Interviewer: The target is the flagellar protein FliT from Oceanidesulfovibrio: MPSADPETLLNHALDVADRELAFLMEGQVDEAAALAEDRAQLIEGAWKAGTLQELKPLREKLVQLQSMQGRLTEEARKLHAQVRDELARSRQESRRHAGYGNSLKTTPSFTRFLSKRG

The starting nanobody is: EVQLVESGGGLVQAGGSLRLSCAASGSIYRIILNGWYRQAPGKQRVVVASIVGKSVTRYSNSVKGRFTISRDNAKNTVYLQMNSLKPEDTAVYYCWLFTRAFPEYWGQGTQVTVSS

Folding the sequences together gives this model.
Amino acid sequence: MPSADPETLLNHALDVADRELAFLMEGQVDEAAALAEDRAQLIEGAWKAGTLQELKPLREKLVQLQSMQGRLTEEARKLHAQVRDELARSRQESRRHAGYGNSLKTTPSFTRFLSKRG
Amino acid sequence: EVQLVESGGGLVQAGGSLRLSCAASGSIYRIILNGWYRQAPGKQRVVVASIVGKSVTRYSNSVKGRFTISRDNAKNTVYLQMNSLKPEDTAVYYCWLFTRAFPEYWGQGTQVTVSS
């Protein structure tokens, strides 16, 4: 039975990386994270399925994937910094508001930025 | 285990359309990559179209612009809409998937015949 060759898996990993980057740049973190998981599995699948001889001619694709990993990490870091800054502003606004009333007790959760636990 | 069942093949005149479906059943892990291969008489099985997630698609040059792959994750079903069919599209079409559990699964195939 034929099976997906490493090149097919890596080609898809590159396409996924491009789409993942687009989602990150649009601020769509959940969509990017799902694709990041898929990309990791495609690369692992190619690595497990390919012998060194099959993977050697695919070196340029592997270099491209490494470069995209760096770019994806940078965009994710920028988004995390943006959320952290917005949260710090929210806390500063809460302290000013609580200064009128009292800032003792309850700290708001991160419900609207990255999580919905609360 | 996973089974793939293709449907929607048949005989159609050139210029016509068919929609293939491939339903996955059994113990299904996360499907990462779904695809369609085809095998014409006397030729090797070749990739026609494939999809990762809901929107990351790839097509062979011979079908680009005429075929569209899509997936309904709730039904574990992948579709291939085939428009502007040509006699050279005549083949057995095989559904294929790659899962997180790491064996590949193949359907039995469905015949598509395009008459002149």
């Amino acid at each position: 039975m034929p099976s997906a060759d490493p090149e097919t898996l890596l080609n898809h990993a590159l396409d996924v990386a491009d789409r993942e980057l687009a989602f990150l740049m649009e601020g769509q973190v959940d969509e990017a994270a799902a694709l990041a998981e898929d990309r990791a599995q495609l690369i692992e699948g190619a690595w497990k399925a390919g012998t060194l001889q099959e993977l050697k001619p695919l070196r340029e694709k592997l270099v491209q994937l490494q470069s995209m990993q760096g770019r994806l990490t940078e965009e994710a870091r920028k988004l995390h910094a943006q959320v952290r800054d917005e949260l710090a502003r929210s806390r500063q606004e809460s302290r000013r508001h609580a200064g009128y009333g009292n800032s003792l007790k309850t700290t708001p959760s991160f419900t609207r930025f990255l999580s919905k636990r609360g | 285990e996973v089974q793939l069942v293709e449907s929607g093949g048949g005989l159609v005149q050139a210029g016509g359309s068919l929609r293939l479906s491939c339903a996955a059943s059994g113990s299904i892990y996360r499907i990462i990559l779904n695809g369609w291969y085809r095998q014409a008489p006397g030729k090797q099985r070749v990739v026609v179209a494939s999809i990762v997630g809901k929107s990351v698609t790839r097509y062979s040059n011979s079908v680009k612009g005429r075929f569209t792959i899509s997936r309904d994750n709730a039904k574990n079903t992948v579709y291939l809409q085939m428009n502007s069919l040509k006699p050279e599209d005549t083949a057995v079409y095989y559904c294929w998937l790659f899962t997180r559990a790491f064996p590949e699964y193949w359907g039995q195939g469905t015949q598509v015949t395009v008459s002149s």

Designer: Every structure and binding outcome here comes from computation, not experiment.

Interviewer: Numbering each chain sequentially, what does Val56Ile + Arg100Ser do to the nanobody?

Designer: It comes out behind in the prediction. Originally, Val56 in CDR2 rests against the target's Asp15, Val16 and Arg19, while Arg100 in CDR3 grazes its Gln41. The variant cannot be placed reliably, so the cause is unclear, and the starting sequence remains the working design.

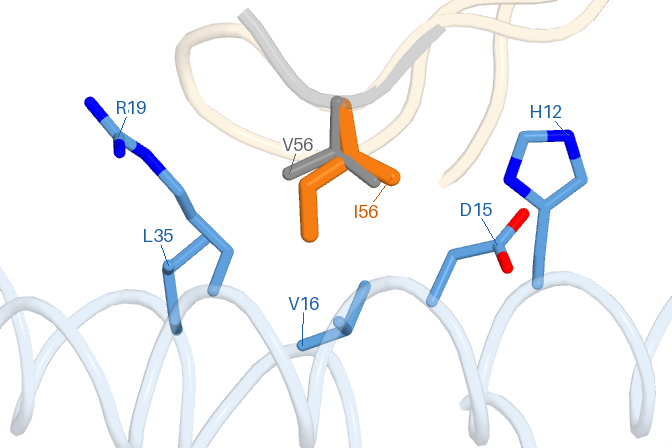
Val56Ile overlaid on the earlier pose, with the old side chain gray, the new one orange, and target residues including Asp15, Val16 and Arg19 blue. The close-ups each come from a single predicted structure, whose polar contacts are dashed; only those that persist from model to model count as bonds in the text.

Interviewer: What about Ser50Val + Val52Ala in CDR2?

Designer: That is predicted to impair binding. Ser50 hydrogen-bonds to FliT's His12, and Val52 touches its His12, Val16 and Asp38. No dependable pose emerges, but removing a hydroxyl and shrinking its neighbour may leave that histidine poorly supported.

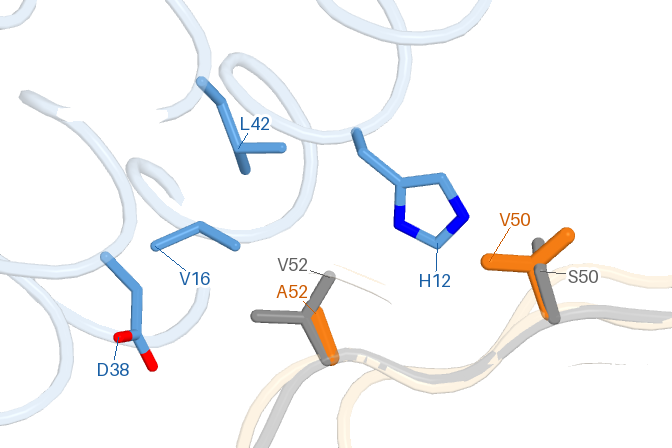
Ser50Val + Val52Ala on the earlier pose, beside target His12, Val16, Asp38 and Leu42.

Interviewer: And Leu33Phe + Arg58Gly?

Designer: This variant is expected to be a weaker binder. Leu33 in CDR1 meets target His12 and Leu42, while Arg58 in CDR2 forms a salt bridge with target Asp15. The new placement is uncertain, though phenylalanine could crowd the site and glycine cannot make that bridge.

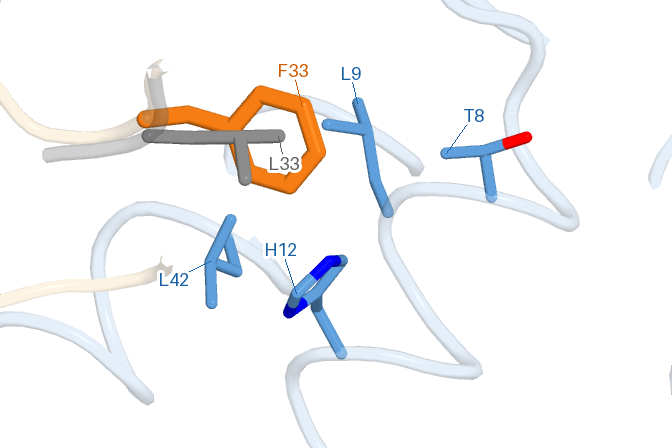
Leu33Phe on the earlier pose, near target Thr8, Leu9, His12 and Leu42.

Interviewer: How does Ile51Pro + Val56Ile fare?

Designer: The modelled interface deteriorates, leaving no convincing pose. Ile51 only brushes target His12, but proline could distort the backbone that presents CDR2 to FliT. Its effect cannot be separated from that of enlarging Val56.

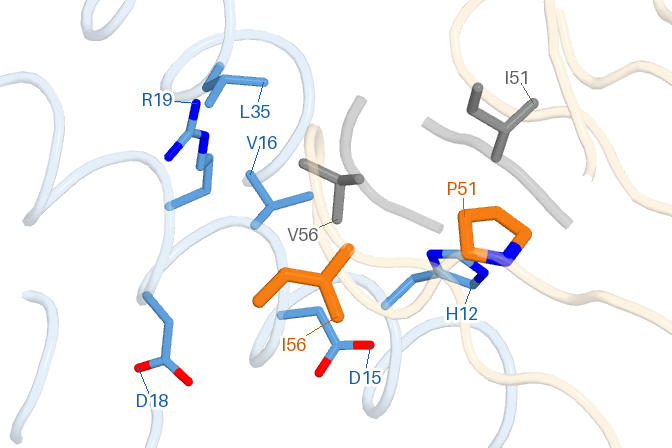
Ile51Pro + Val56Ile on the earlier pose, with target His12, Asp15, Val16 and Arg19.

Interviewer: What happens with Ser50Pro + Phe102Tyr?

Designer: It falls behind in the prediction. Proline lacks the hydroxyl that Ser50 offers target His12, and tyrosine adds one to a CDR3 ring lying against target Gly45 and Lys48. Without a trustworthy pose, either could be responsible.

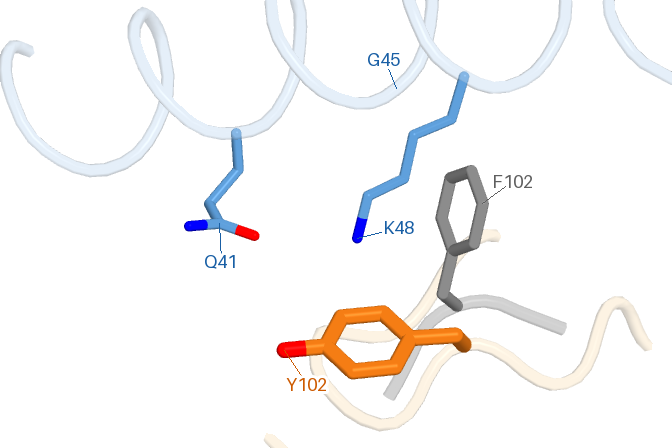
Phe102Tyr on the earlier pose, beside target Gln41, Gly45 and Lys48.

Interviewer: And Leu33Glu + Ser55Gly?

Designer: Weaker binding is expected. Glutamate brings a charge to where Leu33 meets target His12 and Leu42, which may be costly to bury. Ser55 scarcely reaches target Arg19, though glycine might loosen CDR2. The variant's own contacts are unresolved.

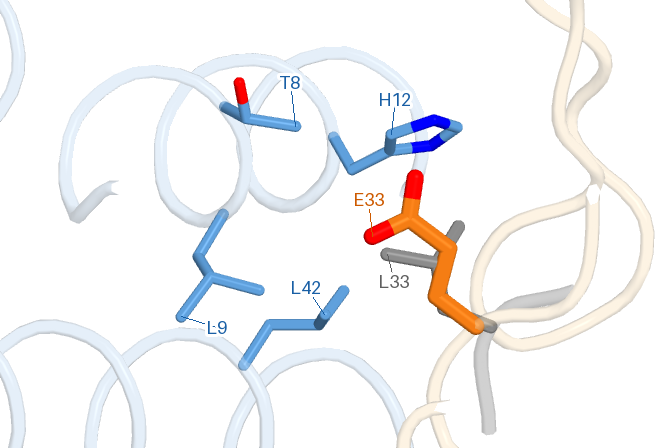
Leu33Glu on the earlier pose, near target Thr8, Leu9, His12 and Leu42.

Interviewer: What does Ile32Lys + Leu33His do in CDR1?

Designer: The pair is predicted to impair binding, so the working design is still the original. Ile32 lies against FliT's Asp38, Gln41 and Leu42, and Leu33 shares that leucine. No reliable pose results, perhaps because two polar replacements cover this patch poorly.

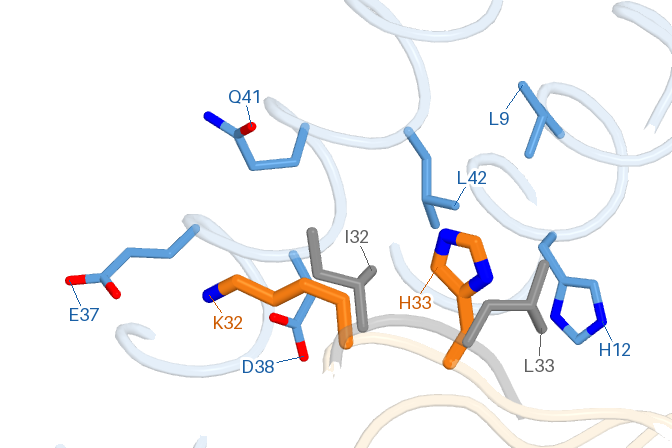
Ile32Lys + Leu33His on the earlier pose, with target His12, Asp38, Gln41 and Leu42.

Interviewer: How about Val56Ile + Phe102Asn?

Designer: It comes out far ahead in the prediction and becomes the working design. Ile56 touches target Asp15 and Arg19, though not Val16. Asn102 gives up the ring's contacts with target Gly45 and Lys48 and finds no steady partner. Elsewhere, binder Trp96 gains target Leu9, while binder Val52 loses target Asp38. Since Val56Ile also appears in two losing variants, removing the ring may be what lets CDR3 settle differently, but neither mutation is tested alone.

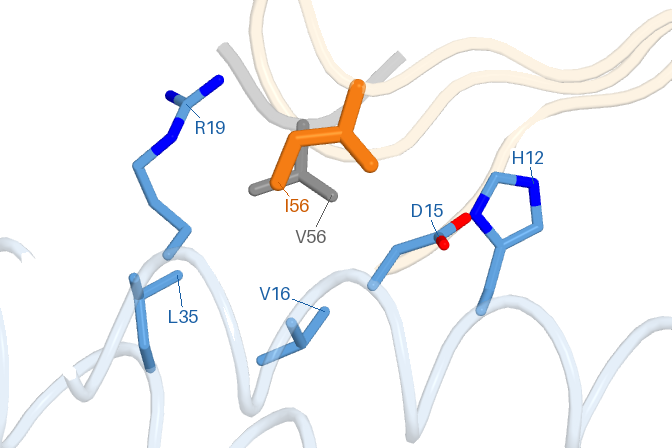
Val56Ile beside target Asp15, Val16 and Arg19.

Interviewer: From there, what does Phe98Ile + Arg100Gly do?

Designer: The modelled interface deteriorates. In the working design's CDR3, Phe98 spans target Leu9, Gln41, Leu42 and Gly45, and Arg100 forms a salt bridge with target Glu37. Isoleucine reaches only Leu9, and glycine merely skims Gln41. Both the lost coverage and the lost charge pair plausibly matter.

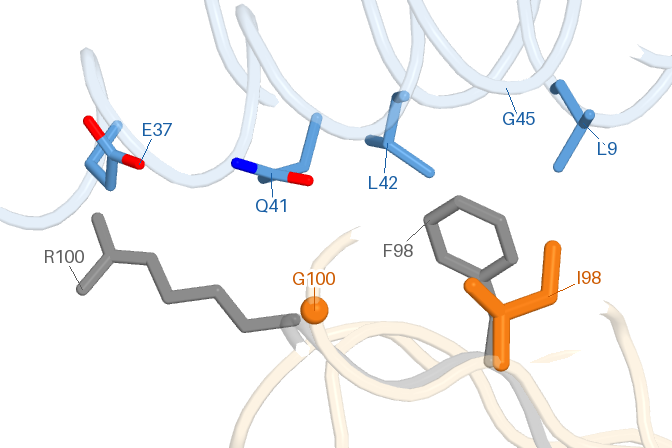
Phe98Ile + Arg100Gly with target Leu9, Glu37, Gln41, Leu42 and Gly45.

Interviewer: And Ile51Val + Arg58Lys?

Designer: That variant is expected to be a much weaker binder. Yet valine grazes target His12 as isoleucine does, and lysine keeps arginine's contacts with target Asn11 and His12 and its salt bridge to Asp15. The contacts do not explain the drop.

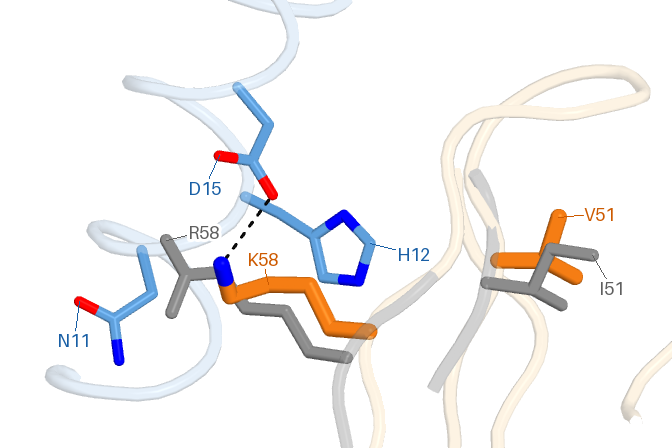
Ile51Val + Arg58Lys near target Asn11, His12 and Asp15.

Interviewer: What about Pro103Gln + Glu104His in CDR3?

Designer: This is predicted to improve binding, and both mutations are carried forward. Position 103 has no stable target contact before or after. His104, like the glutamate, sits against FliT's Ser3 and Ala4 and hydrogen-bonds to the Ala4 backbone. Binder Arg100 gains a salt bridge with target Asp38, so the benefit may come indirectly, through loop shape or charge.

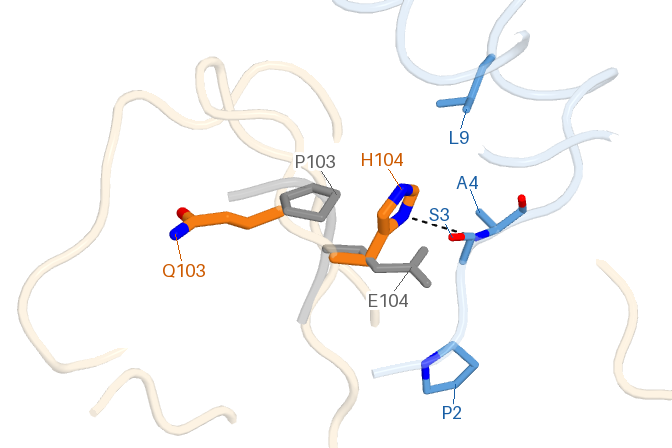
Pro103Gln + Glu104His beside target Pro2, Ser3, Ala4 and Leu9.

Interviewer: How does Ser50His + Asn102Gln compare?

Designer: It comes out far behind in the prediction. His50 keeps the hydrogen bond to target His12 and presses against it. Asn102 now hydrogen-bonds to target Gln41, and glutamine retains that while also reaching target Glu44 and the Gly45 backbone. However, the binder's framework Tyr37 loses its hydrogen bond to target Asp5. The larger side chains may gain local contacts at the expense of the overall fit.

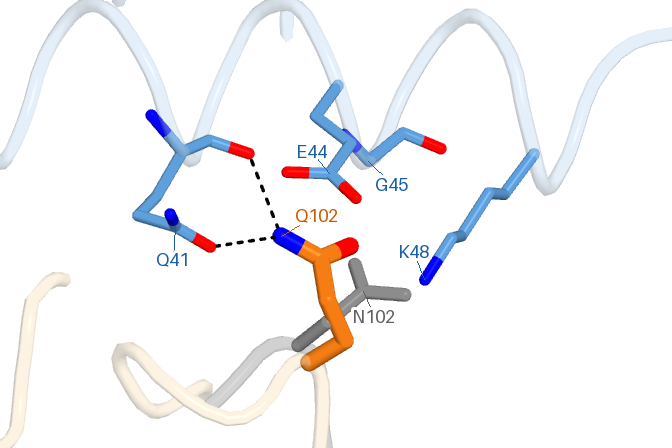
Asn102Gln with target Gln41, Glu44, Gly45 and Lys48.

Interviewer: And Leu33Ala + Lys54Gly + Arg58His?

Designer: The modelled interface improves, making this the working design. Ala33 largely withdraws from target His12, and position 54 still has no lasting contact. His58 keeps target His12 but gives up Asn11 and the Asp15 salt bridge. Meanwhile, binder Val47, Ile56 and Trp96 gain target Thr8, Val16 and His12, respectively, although binder Phe98 loses target Gly45. Smaller side chains may let their neighbours move closer, but no single mutation can take the credit.

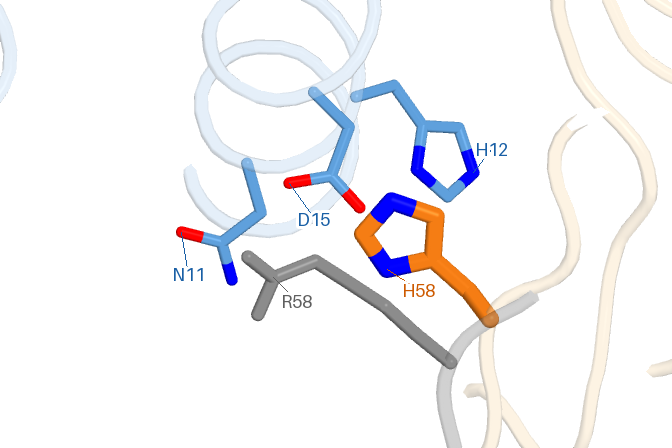
Arg58His beside target Asn11, His12 and Asp15.

Interviewer: What comes of Ser50Tyr + Phe98Trp?

Designer: Much weaker binding is expected. Ser50 bonds to target His12, and Phe98 fits against target Leu9, Gln41 and Leu42. The bulkier replacements may overfill those spaces, though there is no credible pose to confirm it.

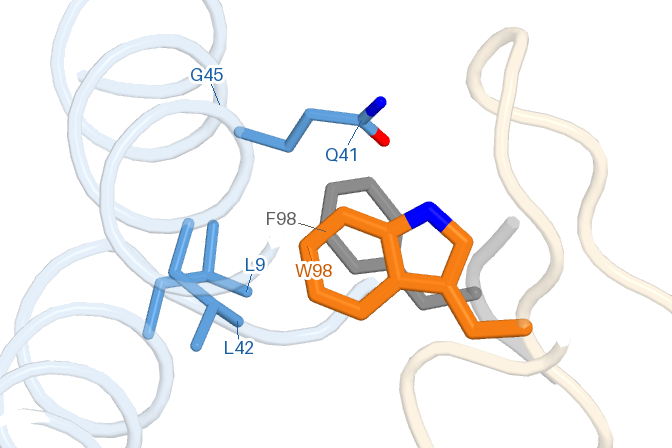
Phe98Trp with target Leu9, Gln41, Leu42 and Gly45.

Interviewer: And Ile56Phe + Thr57Tyr in CDR2?

Designer: That comes out behind in the prediction. Phe56 retains target Asp15 and Arg19 but loses Val16, while neither residue at position 57 engages FliT consistently. A branched aliphatic side chain may suit this helix surface better than a flat ring.

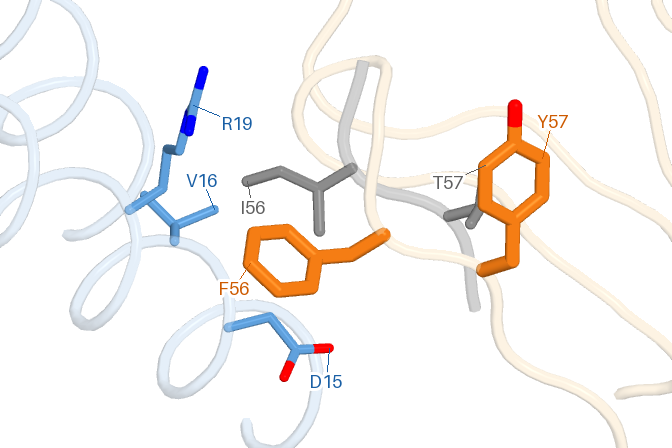
Ile56Phe + Thr57Tyr near target Asp15, Val16 and Arg19.

Interviewer: What does Phe98Gln + Arg100Thr do?

Designer: It is predicted to impair binding severely. The mutations remove the ring covering target Leu9 and Leu42 and the charge paired with target Glu37. The variant has no reliable placement, but like Phe98Ile + Arg100Gly, it suggests that at least one of these side chains matters.

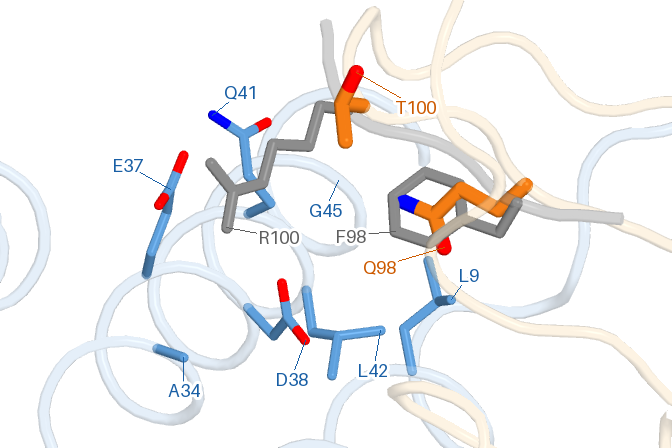
Phe98Gln + Arg100Thr with target Leu9, Glu37, Gln41 and Leu42.

Interviewer: How about Val52Ser + Ile56Lys + Trp96Ile?

Designer: The modelled interface deteriorates sharply. Ser52 trades target His12 and Val16 for a hydrogen bond to Asp15. Lys56 forms a salt bridge with that same aspartate but loses target Val16 and Arg19. Where Trp96 spans target Ala4, Leu9 and His12, isoleucine hardly reaches Ala4. The new polar bonds apparently cannot replace so much nonpolar contact.

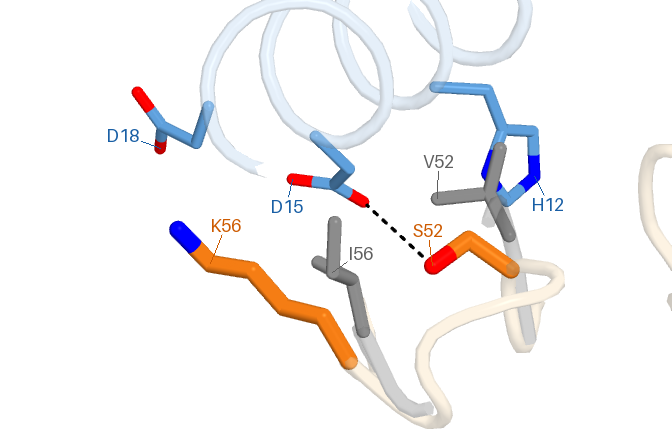
Val52Ser + Ile56Lys near target His12, Asp15 and Asp18, with the old binder overlaid on the new pose.

Interviewer: And Ser55Thr + Asn102Thr?

Designer: It comes out about level in the prediction, so the working design stays. Thr55 preserves the hydrogen bond that serine now makes to target Arg19. Whereas Asn102 simply leans on target Lys48, threonine hydrogen-bonds to it, bonds to target Gln41 through its own backbone, and touches target Glu44 and Gly45. These extra contacts bring no evident advantage.

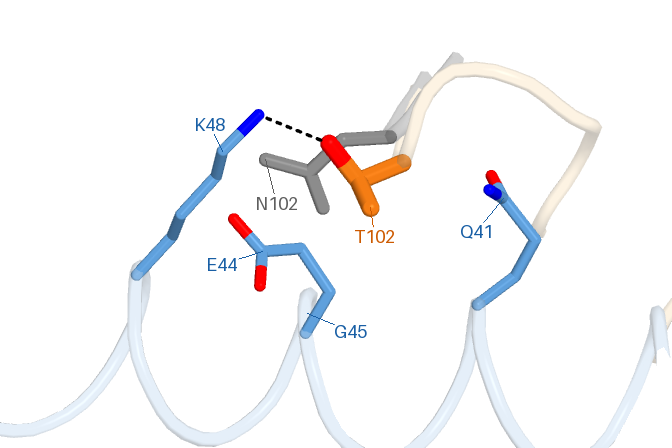
Asn102Thr beside target Gln41, Glu44, Gly45 and Lys48.

Interviewer: What happens with Ile32Asn + His58Thr + Asn102Ser?

Designer: The variant is expected to be a far weaker binder. Asn32 gains a hydrogen bond to target Asp38 but loses isoleucine's contact with Leu42. Thr58 and Ser102 only brush target His12 and Lys48, on which their predecessors rest. Binder Tyr37 and Phe98 also lose target Asp5 and Leu9, respectively, suggesting a widespread loosening.

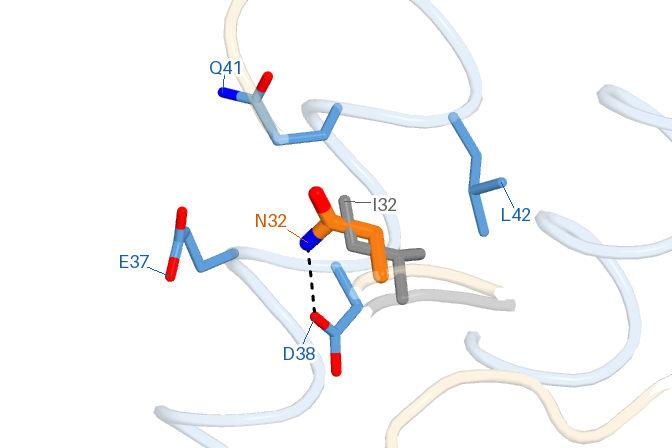
Ile32Asn with target Glu37, Asp38, Gln41 and Leu42.

Interviewer: Which design is best overall?

Designer: The working design carrying Leu33Ala + Lys54Gly + Val56Ile + Arg58His + Phe102Asn + Pro103Gln + Glu104His. It comes out far ahead of the start in the prediction, with a confidently modelled interface.

Its sequence is: EVQLVESGGGLVQAGGSLRLSCAASGSIYRIIANGWYRQAPGKQRVVVASIVGGSITHYSNSVKGRFTISRDNAKNTVYLQMNSLKPEDTAVYYCWLFTRANQHYWGQGTQVTVSS

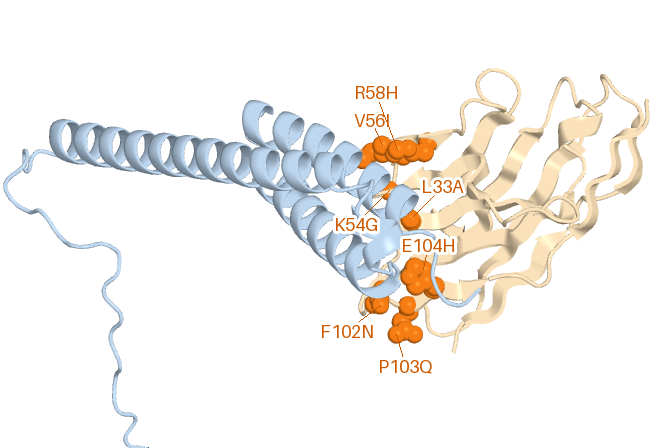
The whole final complex, with FliT pale blue, the binder pale orange, and side chains that differ from the start as orange spheres.

Interviewer: What does this target want from a binder?

Designer: The predictions favor a nonpolar core over FliT's Leu9, His12, Val16 and Leu42, supplied by the binder's aromatic Trp96 and Phe98 and its branched Ile32, Val52 and Ile56. Around that core, they favor polar partners: binder Ser50 for target His12, Tyr37 for target Asp5, a small hydroxyl side chain at 55 for target Arg19, Arg100 for target Glu37, and His104 for the target's Ala4 backbone. Alanine at binder position 33, histidine at 58, and asparagine or threonine at 102 fit this arrangement.

They disfavor variants with proline at 50 or 51, bulk at 50, a replacement for Phe98, or polar residues in place of the core. Because the mutations come in combinations, these preferences are inferences, and an added hydrogen bond or salt bridge is no guarantee of stronger predicted binding.